Tuning a helical minibinder against a Corynebacterium carrier domain

The starting design is an 84-residue minibinder that lays two helices against a carrier domain-containing protein from Corynebacterium. The structures described here are predicted, and every change in binding is a computational estimate from those structures rather than a measurement.

Target sequence: MSLSPVELRADVAALLGVSVEALDDAAPLTDQGLDSMRLITLIEQWRAKGTEVDFFTISSLPCLRDWESYVCGEGSI

Starting design: MSAAERRRIRRFLRFYKKYMAYIERKMRILKRRYRRLQRRLRTAGGREARRIRRKLRRIRSRLYWAGPAYLMMRADYYELKAQL

A model of the two together, with the target as the first chain:
Amino acid sequence: MSLSPVELRADVAALLGVSVEALDDAAPLTDQGLDSMRLITLIEQWRAKGTEVDFFTISSLPCLRDWESYVCGEGSI
Amino acid sequence: MSAAERRRIRRFLRFYKKYMAYIERKMRILKRRYRRLQRRLRTAGGREARRIRRKLRRIRSRLYWAGPAYLMMRADYYELKAQL
Repeated sequence: MSLSPVELRADVAALLGVSVEALDDAAPLTDQGLDSMRLITLIEQWRAKGTEVDFFTISSLPCLRDWESYVCGEGSI
Repeated sequence: MSAAERRRIRRFLRFYKKYMAYIERKMRILKRRYRRLQRRLRTAGGREARRIRRKLRRIRSRLYWAGPAYLMMRADYYELKAQL
């Protein structure tokens, strides 16, 4: 089961407590309120829905643009 | 604190331990590969040297972002654990 770009953005916005329009694709997510508890919550939510995301990979990607490429696309750059 | 809240905290601590251990292992693997590639670079030339430098850049980037994430997670883990 895969996550669409729209679903990804909605999940991240909800996690951070902001609107989708407030997300900055290129800025570090840690600058936008991402912390370790929120990240774990998100990964476990996705796992419960059957979407597997590698925790190390996502933790090594700084911004939503990179996340989108990995989670929704081939993710091989 | 309530028994329910204690159970919730313990659940998060288990997640923290799981993911910290995983990230530690992955970072150790990358650091070992980095050192191995550095050694090979000392005697490499031409095309091989360029290939190795590209790999080193990719590993540095991964560690640059993963390292701070791990350290913040470790700090959060101990802060949460102290509430018990």

Along the binder's first helix, Phe12, Phe15, Tyr16 and Tyr19 cover a helical stretch of the target that includes Ser36, Met37, Ile40 and Glu44. Tyr16 hydrogen bonds to target Ser36, Tyr19 hydrogen bonds to Glu44 and Arg47, and Lys18 forms a salt bridge with Glu44. Further along, Tyr22 hydrogen bonds to target Asp54 and joins Ile23, Lys26, Met27 and Leu30 around target Phe56.

The second helix meets Phe56 through Arg62 and Ala66. Its Trp65 rests on target Ser60 and Pro62, Met73 on Ser36 and Phe55, and Leu80 on Met37, while Asp76 hydrogen bonds to Ser36. This design is the first baseline, and each variant is built from and compared with the best design so far.

The variant with replacements F15G and Y16H is predicted to be affinity-reducing. Glycine has no side chain to cover target Ile40 and Glu44 as Phe15 does, and it tends to destabilize helices. His16 keeps the hydrogen bond to target Ser36 but loses the one to the Met37 backbone, and the binder's Lys18 loses its salt bridge. New contacts from the second helix apparently do not compensate, and the baseline stands.

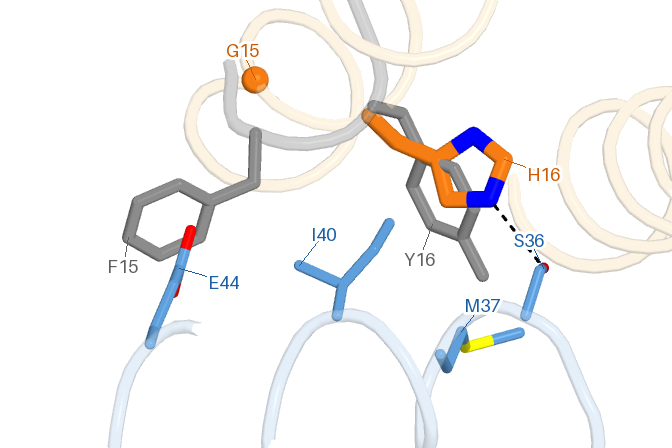
Y16H and F15G near target Ser36, Met37, Ile40 and Glu44, with old side chains in gray, new ones in orange and target residues in blue. Here and below, any dashes link polar atoms that lie close in one sampled model; the description keeps to bonds found in a majority of the models.

Assessed together, F12W, F15Y and A66K give a binder expected to underperform the baseline by a wide margin. The model cannot place it reliably on the target, so its contacts are unknown. In the baseline, the two phenylalanines cover target Met37, Ile40 and Glu44, and Ala66 lies against Phe56. A long, charged lysine may fit poorly in the space of an alanine, but any of the three replacements could be responsible.

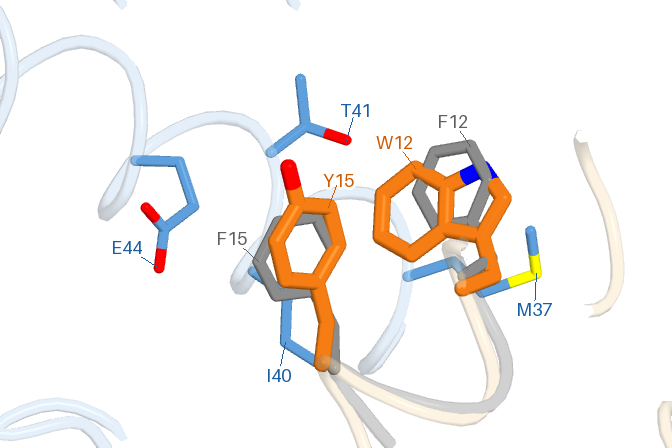
F12W and F15Y, shown with target Met37, Ile40, Thr41 and Glu44.

With K18W, R62N and W65Y, predicted binding comes out much weaker than for the baseline. No dependable arrangement of the complex emerges. The replacements remove the charge that pairs with target Glu44, shorten the side chain that reaches Phe56 and Ser60, and shrink the ring lying on Ser60 and Pro62. Their separate costs cannot be told apart.

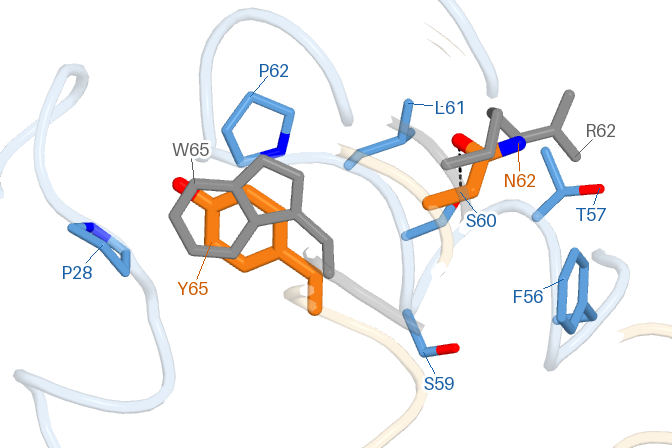
W65Y and R62N among target residues including Pro28, Phe56, Ser60 and Pro62.

The model estimates that F12Q, I23F and K26L together greatly diminish binding. Again it finds no convincing docked structure. Glutamine puts a polar group where Phe12 touches the hydrophobic Met37 of the target. The other two replacements border target Phe56, where a rigid phenylalanine in place of Ile23 might cause crowding.

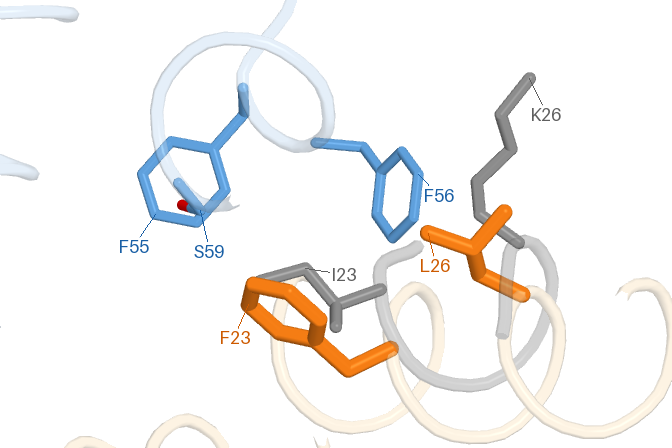
I23F and K26L, with the variant laid onto the earlier design's pose beside target Phe55, Phe56 and Ser59.

For the F15L variant, the interface is predicted to bind better. Leu15 packs against target Ile40 and Glu44, just as Phe15 does, so the contacts alone do not explain the gain. Leucine favors helices and may fit this hydrophobic spot more comfortably than a flat ring. Because it is the only replacement, the credit is its own, and F15L enters the baseline.

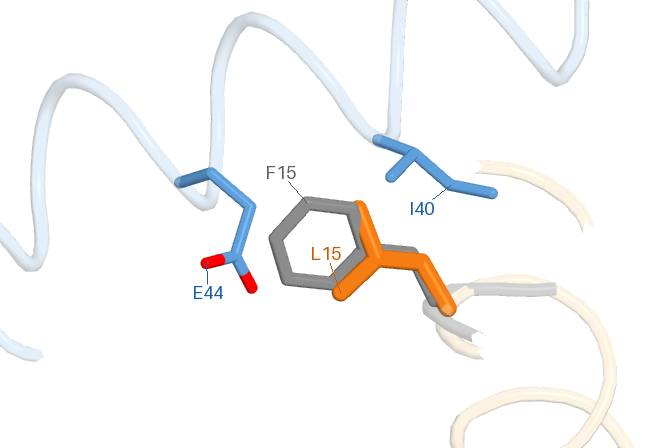
F15L beside target Ile40 and Glu44.

If I23L and L80A are applied to this baseline, binding is expected to go down. Leu23 keeps the contacts of isoleucine with target Phe55 and Phe56, but Ala80 no longer reaches Met37. The binder's Tyr16 and Asp76 both lose their hydrogen bonds to target Ser36, and Leu15 slips off Glu44. This suggests a small shift of the whole binder, which either replacement might cause. Neither is kept.

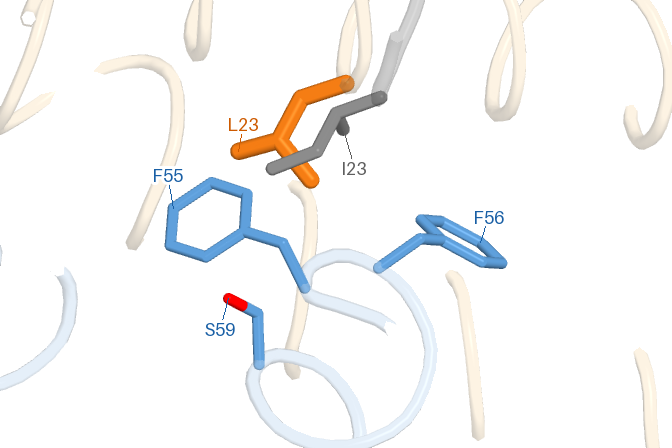
I23L next to target Phe55, Phe56 and Ser59.

The combination of L15N, K26W and M73Y is predicted to be strongly affinity-reducing. Its position on the target is too uncertain for contacts to be read. Asparagine is a polar substitute for the leucine on target Ile40. Bulky rings also replace two flexible side chains, Lys26 on target Phe56 and Met73 on Ser36 and Phe55, and may be hard to accommodate.

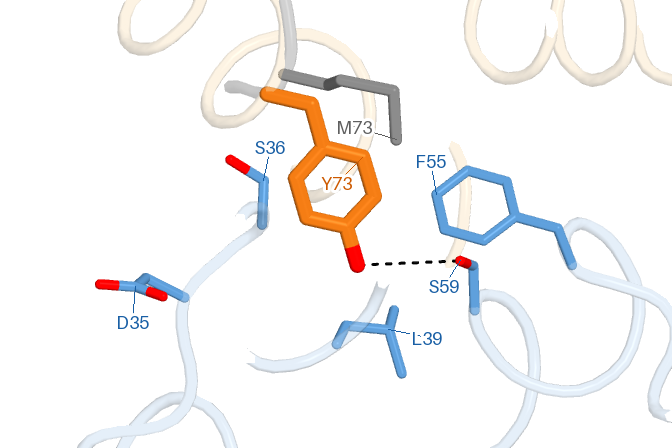
M73Y with target Asp35, Ser36, Leu39, Phe55 and Ser59.

When A66F, M73Q and L80V are assessed, the binder is predicted to fall far short of the baseline. This complex is also unresolved. Phenylalanine adds considerable volume where Ala66 meets target Phe56, glutamine brings an amide to the site beside Phe55, and valine shortens the side chain facing Met37. Each could plausibly disturb the seating of the second helix.

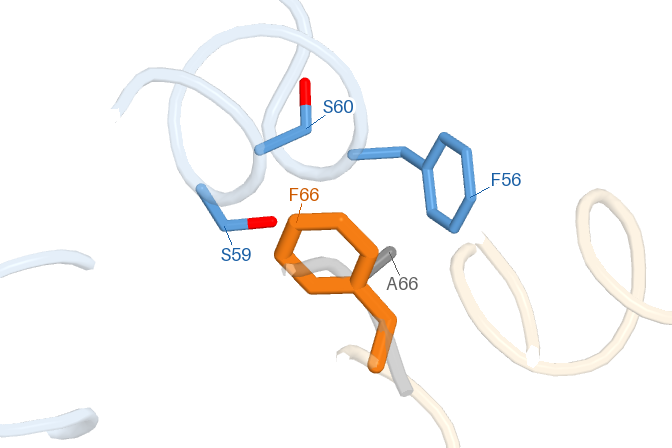
A66F alongside target Phe56, Ser59 and Ser60.

With M27V and W65I, computed binding is far weaker than for the baseline. The model settles on no trustworthy binding mode. Met27 ordinarily touches target Phe56, and Trp65 spreads over Ser60 and Pro62. Both new residues are hydrophobic but smaller, and they branch close to the backbone, so lost reach or poorer helix formation may be the cause.

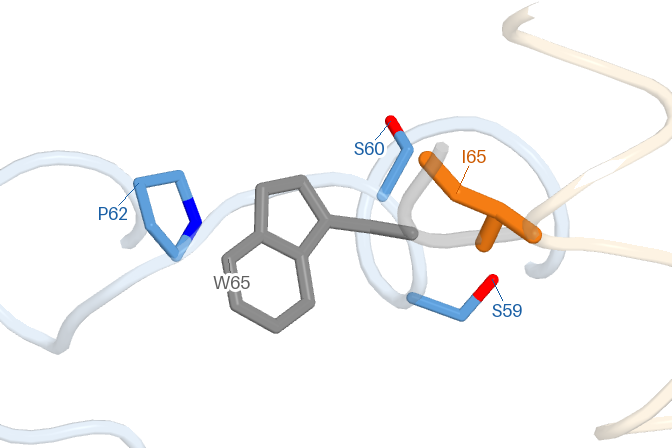
W65I facing target Ser59, Ser60 and Pro62.

By the model's estimate, S61T leaves binding essentially unchanged. The binder's Ser61 only grazes target Ser60, and threonine makes no lasting contact. The neighboring Arg62 loses its packing against Ser60 at no evident cost. Position 61 seems peripheral, and the baseline keeps its serine.

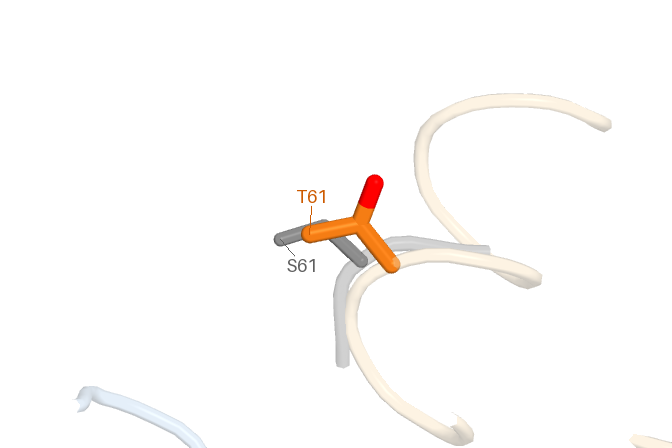
S61T, with no target residue close enough to be drawn.

For the variant carrying Y19V and A66H, the modelled interface binds much worse. No reliable complex is obtained. Tyr19 normally packs on target Ile40, Glu44 and Phe55 while hydrogen bonding to Glu44 and Arg47, and valine has neither the length nor the hydroxyl for that role. Histidine also enlarges position 66 beside target Phe56, so the loss cannot be assigned to Y19V alone.

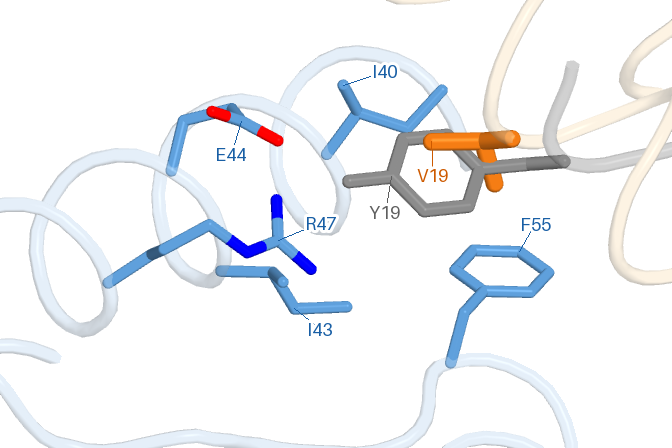
Y19V with target Ile40, Ile43, Glu44, Arg47 and Phe55.

If I23S and R62M are introduced, predicted binding goes up sharply. Ser23 only brushes target Phe55 and Phe56, where isoleucine packs against both, and Met62 takes over the contacts of arginine with Phe56 and Ser60. The binder's Tyr19 now reaches target Ile43 and Ala66 reaches Ser60, although Tyr16 loses its packing on Ser36 and its bond to the Met37 backbone.

A smaller residue at 23 may let the helices settle differently around Phe56, and methionine offers that ring a nonpolar neighbor without a charge to bury. The two effects are not separated, and both replacements join the baseline.

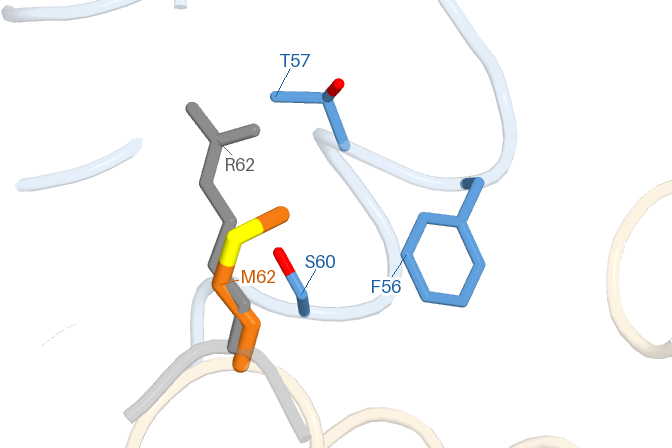
R62M beside target Phe56, Thr57 and Ser60.

The set L15D, K18R and M62Q is predicted to be severely affinity-reducing. Asp15 loses the contacts of leucine with target Ile40 and Glu44, and its negative charge is probably unwelcome near Glu44. Arg18, although still positive, does not keep the salt bridge. Gln62 touches target Ser60 but leaves Phe56, and the binder's Tyr19 loses packing on Ile43 and Glu44. Nonpolar contact thus shrinks on both helices, and the baseline stays.

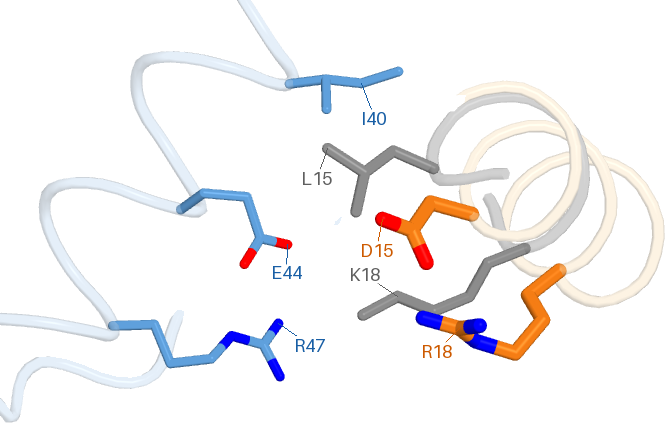
K18R and L15D near target Ile40, Glu44 and Arg47.

Assessed as a pair, K18I and M62I yield a binder expected to perform like the baseline. Ile18 gives up the salt bridge with target Glu44, but also removes a positive charge from the vicinity of target Arg47, and these effects may cancel. Ile62 holds Phe56 while losing Ser60, and the binder's Tyr16 regains its bond to the Met37 backbone. The salt bridge therefore appears dispensable in this setting. The baseline retains Lys18 and Met62.

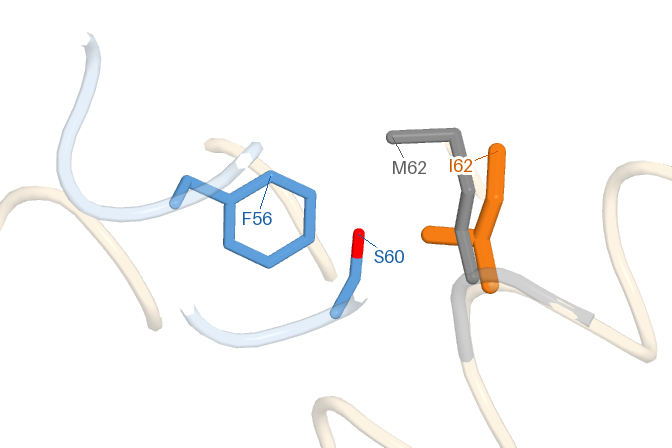
M62I with target Phe56 and Ser60.

With F12W, R33F and A69F, predicted binding comes out stronger than for the baseline. Trp12 covers target Met37 and Ile40, as Phe12 does by this stage, and position 33 stays clear of the target before and after. The conspicuous change is at 69, where alanine scarcely meets target Ser59 but phenylalanine packs against Thr30, Asp35, Ser36, Leu39 and Ser59. The binder's Trp65 also gains target Pro28, Met72 gains Asp35, and Tyr19 renews its bond to Arg47, while Tyr16 loses packing on Met37.

Filling the space above target Leu39 is the likeliest source of the gain, although A69F is not tested alone. The result also shows that tryptophan can be tolerated at 12, despite its presence in an earlier, much poorer variant. All three replacements are carried forward.

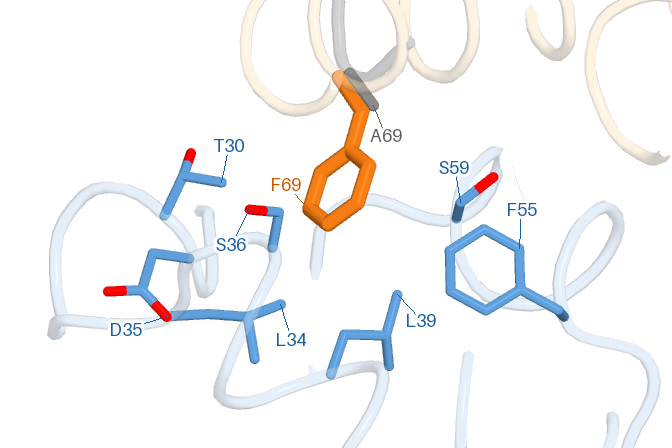
A69F among target Thr30, Leu34, Asp35, Ser36, Leu39, Phe55 and Ser59.

The model estimates that A66I with M73Q diminishes binding greatly. Ile66 keeps target Phe56 and Ser60 and adds Ser59, while Gln73 touches Ser36 and Phe55 as methionine does. The contacts give no clear explanation. Isoleucine may be too bulky for a close approach of the helix, or the glutamine amide may be poorly satisfied beside Phe55. The baseline is unchanged.

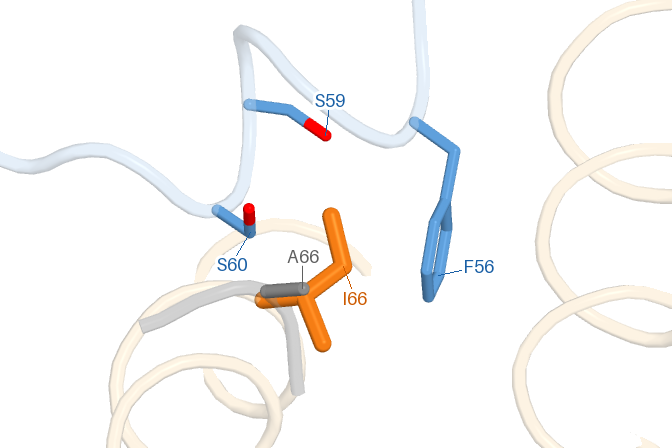
A66I against target Phe56, Ser59 and Ser60.

For the Y22H, A66M and F69L variant, the interface is predicted to bind far worse. His22 preserves the hydrogen bond to target Asp54 and the contact with Phe56, but no longer packs on Asp54. Met66 adds a contact with Ser59. Leu69 retains only Asp35 and Ser59, leaving Thr30, Ser36 and Leu39, and the binder's Tyr16 loses its hydrogen bond to Ser36. Poorer filling at 69 and crowding at 66 are both reasonable inferences, and the variant is set aside.

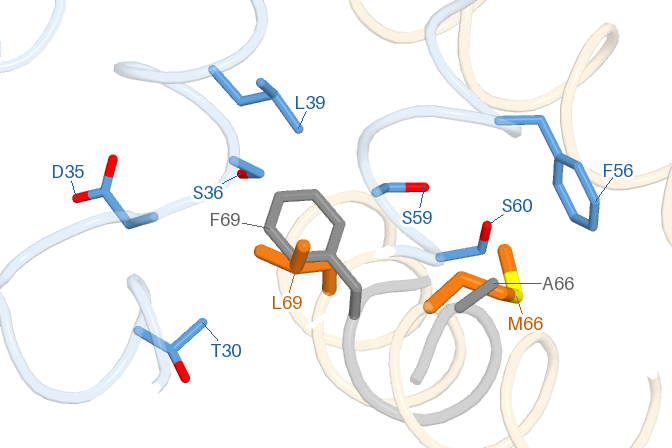
F69L and A66M with target residues including Thr30, Asp35, Ser36, Leu39, Phe56 and Ser59.

The best design overall carries F12W, F15L, I23S, R33F, R62M and A69F. It is predicted to bind far better than the starting design, and its interface is modelled with confidence.

Final design: MSAAERRRIRRWLRLYKKYMAYSERKMRILKRFYRRLQRRLRTAGGREARRIRRKLRRIRSMLYWAGPFYLMMRADYYELKAQL

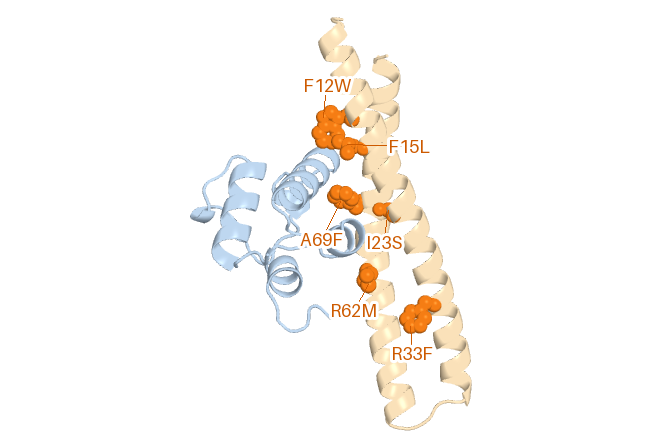
The final complex, with the target in pale blue, the binder in pale orange and the side chains that differ from the start as orange spheres.

The predictions favor a binder that covers the target's hydrophobic patches with side chains of matched size. Target Met37 and Ile40 accept an aromatic residue at binder position 12, and leucine is preferred to phenylalanine at 15. Tyrosines at 16, 19 and 22 combine packing with hydrogen bonds to target Ser36, Glu44, Arg47 and Asp54. Around target Phe56 and Ser60, the favored arrangement keeps Lys26, Met27 and Leu30 and pairs a small serine at 23 with a nonpolar residue at 62. The second helix does best with Trp65 over target Pro62, a large ring at 69 reaching Leu39, Met73 beside Phe55, and Asp76 bonded to Ser36.

The predictions argue against glycine or polar residues at 15, glutamine or tyrosine at 73, and anything larger than alanine at 66, although each of these appears only alongside other replacements. Position 61 and the charge at 18 seem to matter little. Added bulk is favored where the target leaves room, as at 69, and is best avoided where the helix already lies close against Phe56.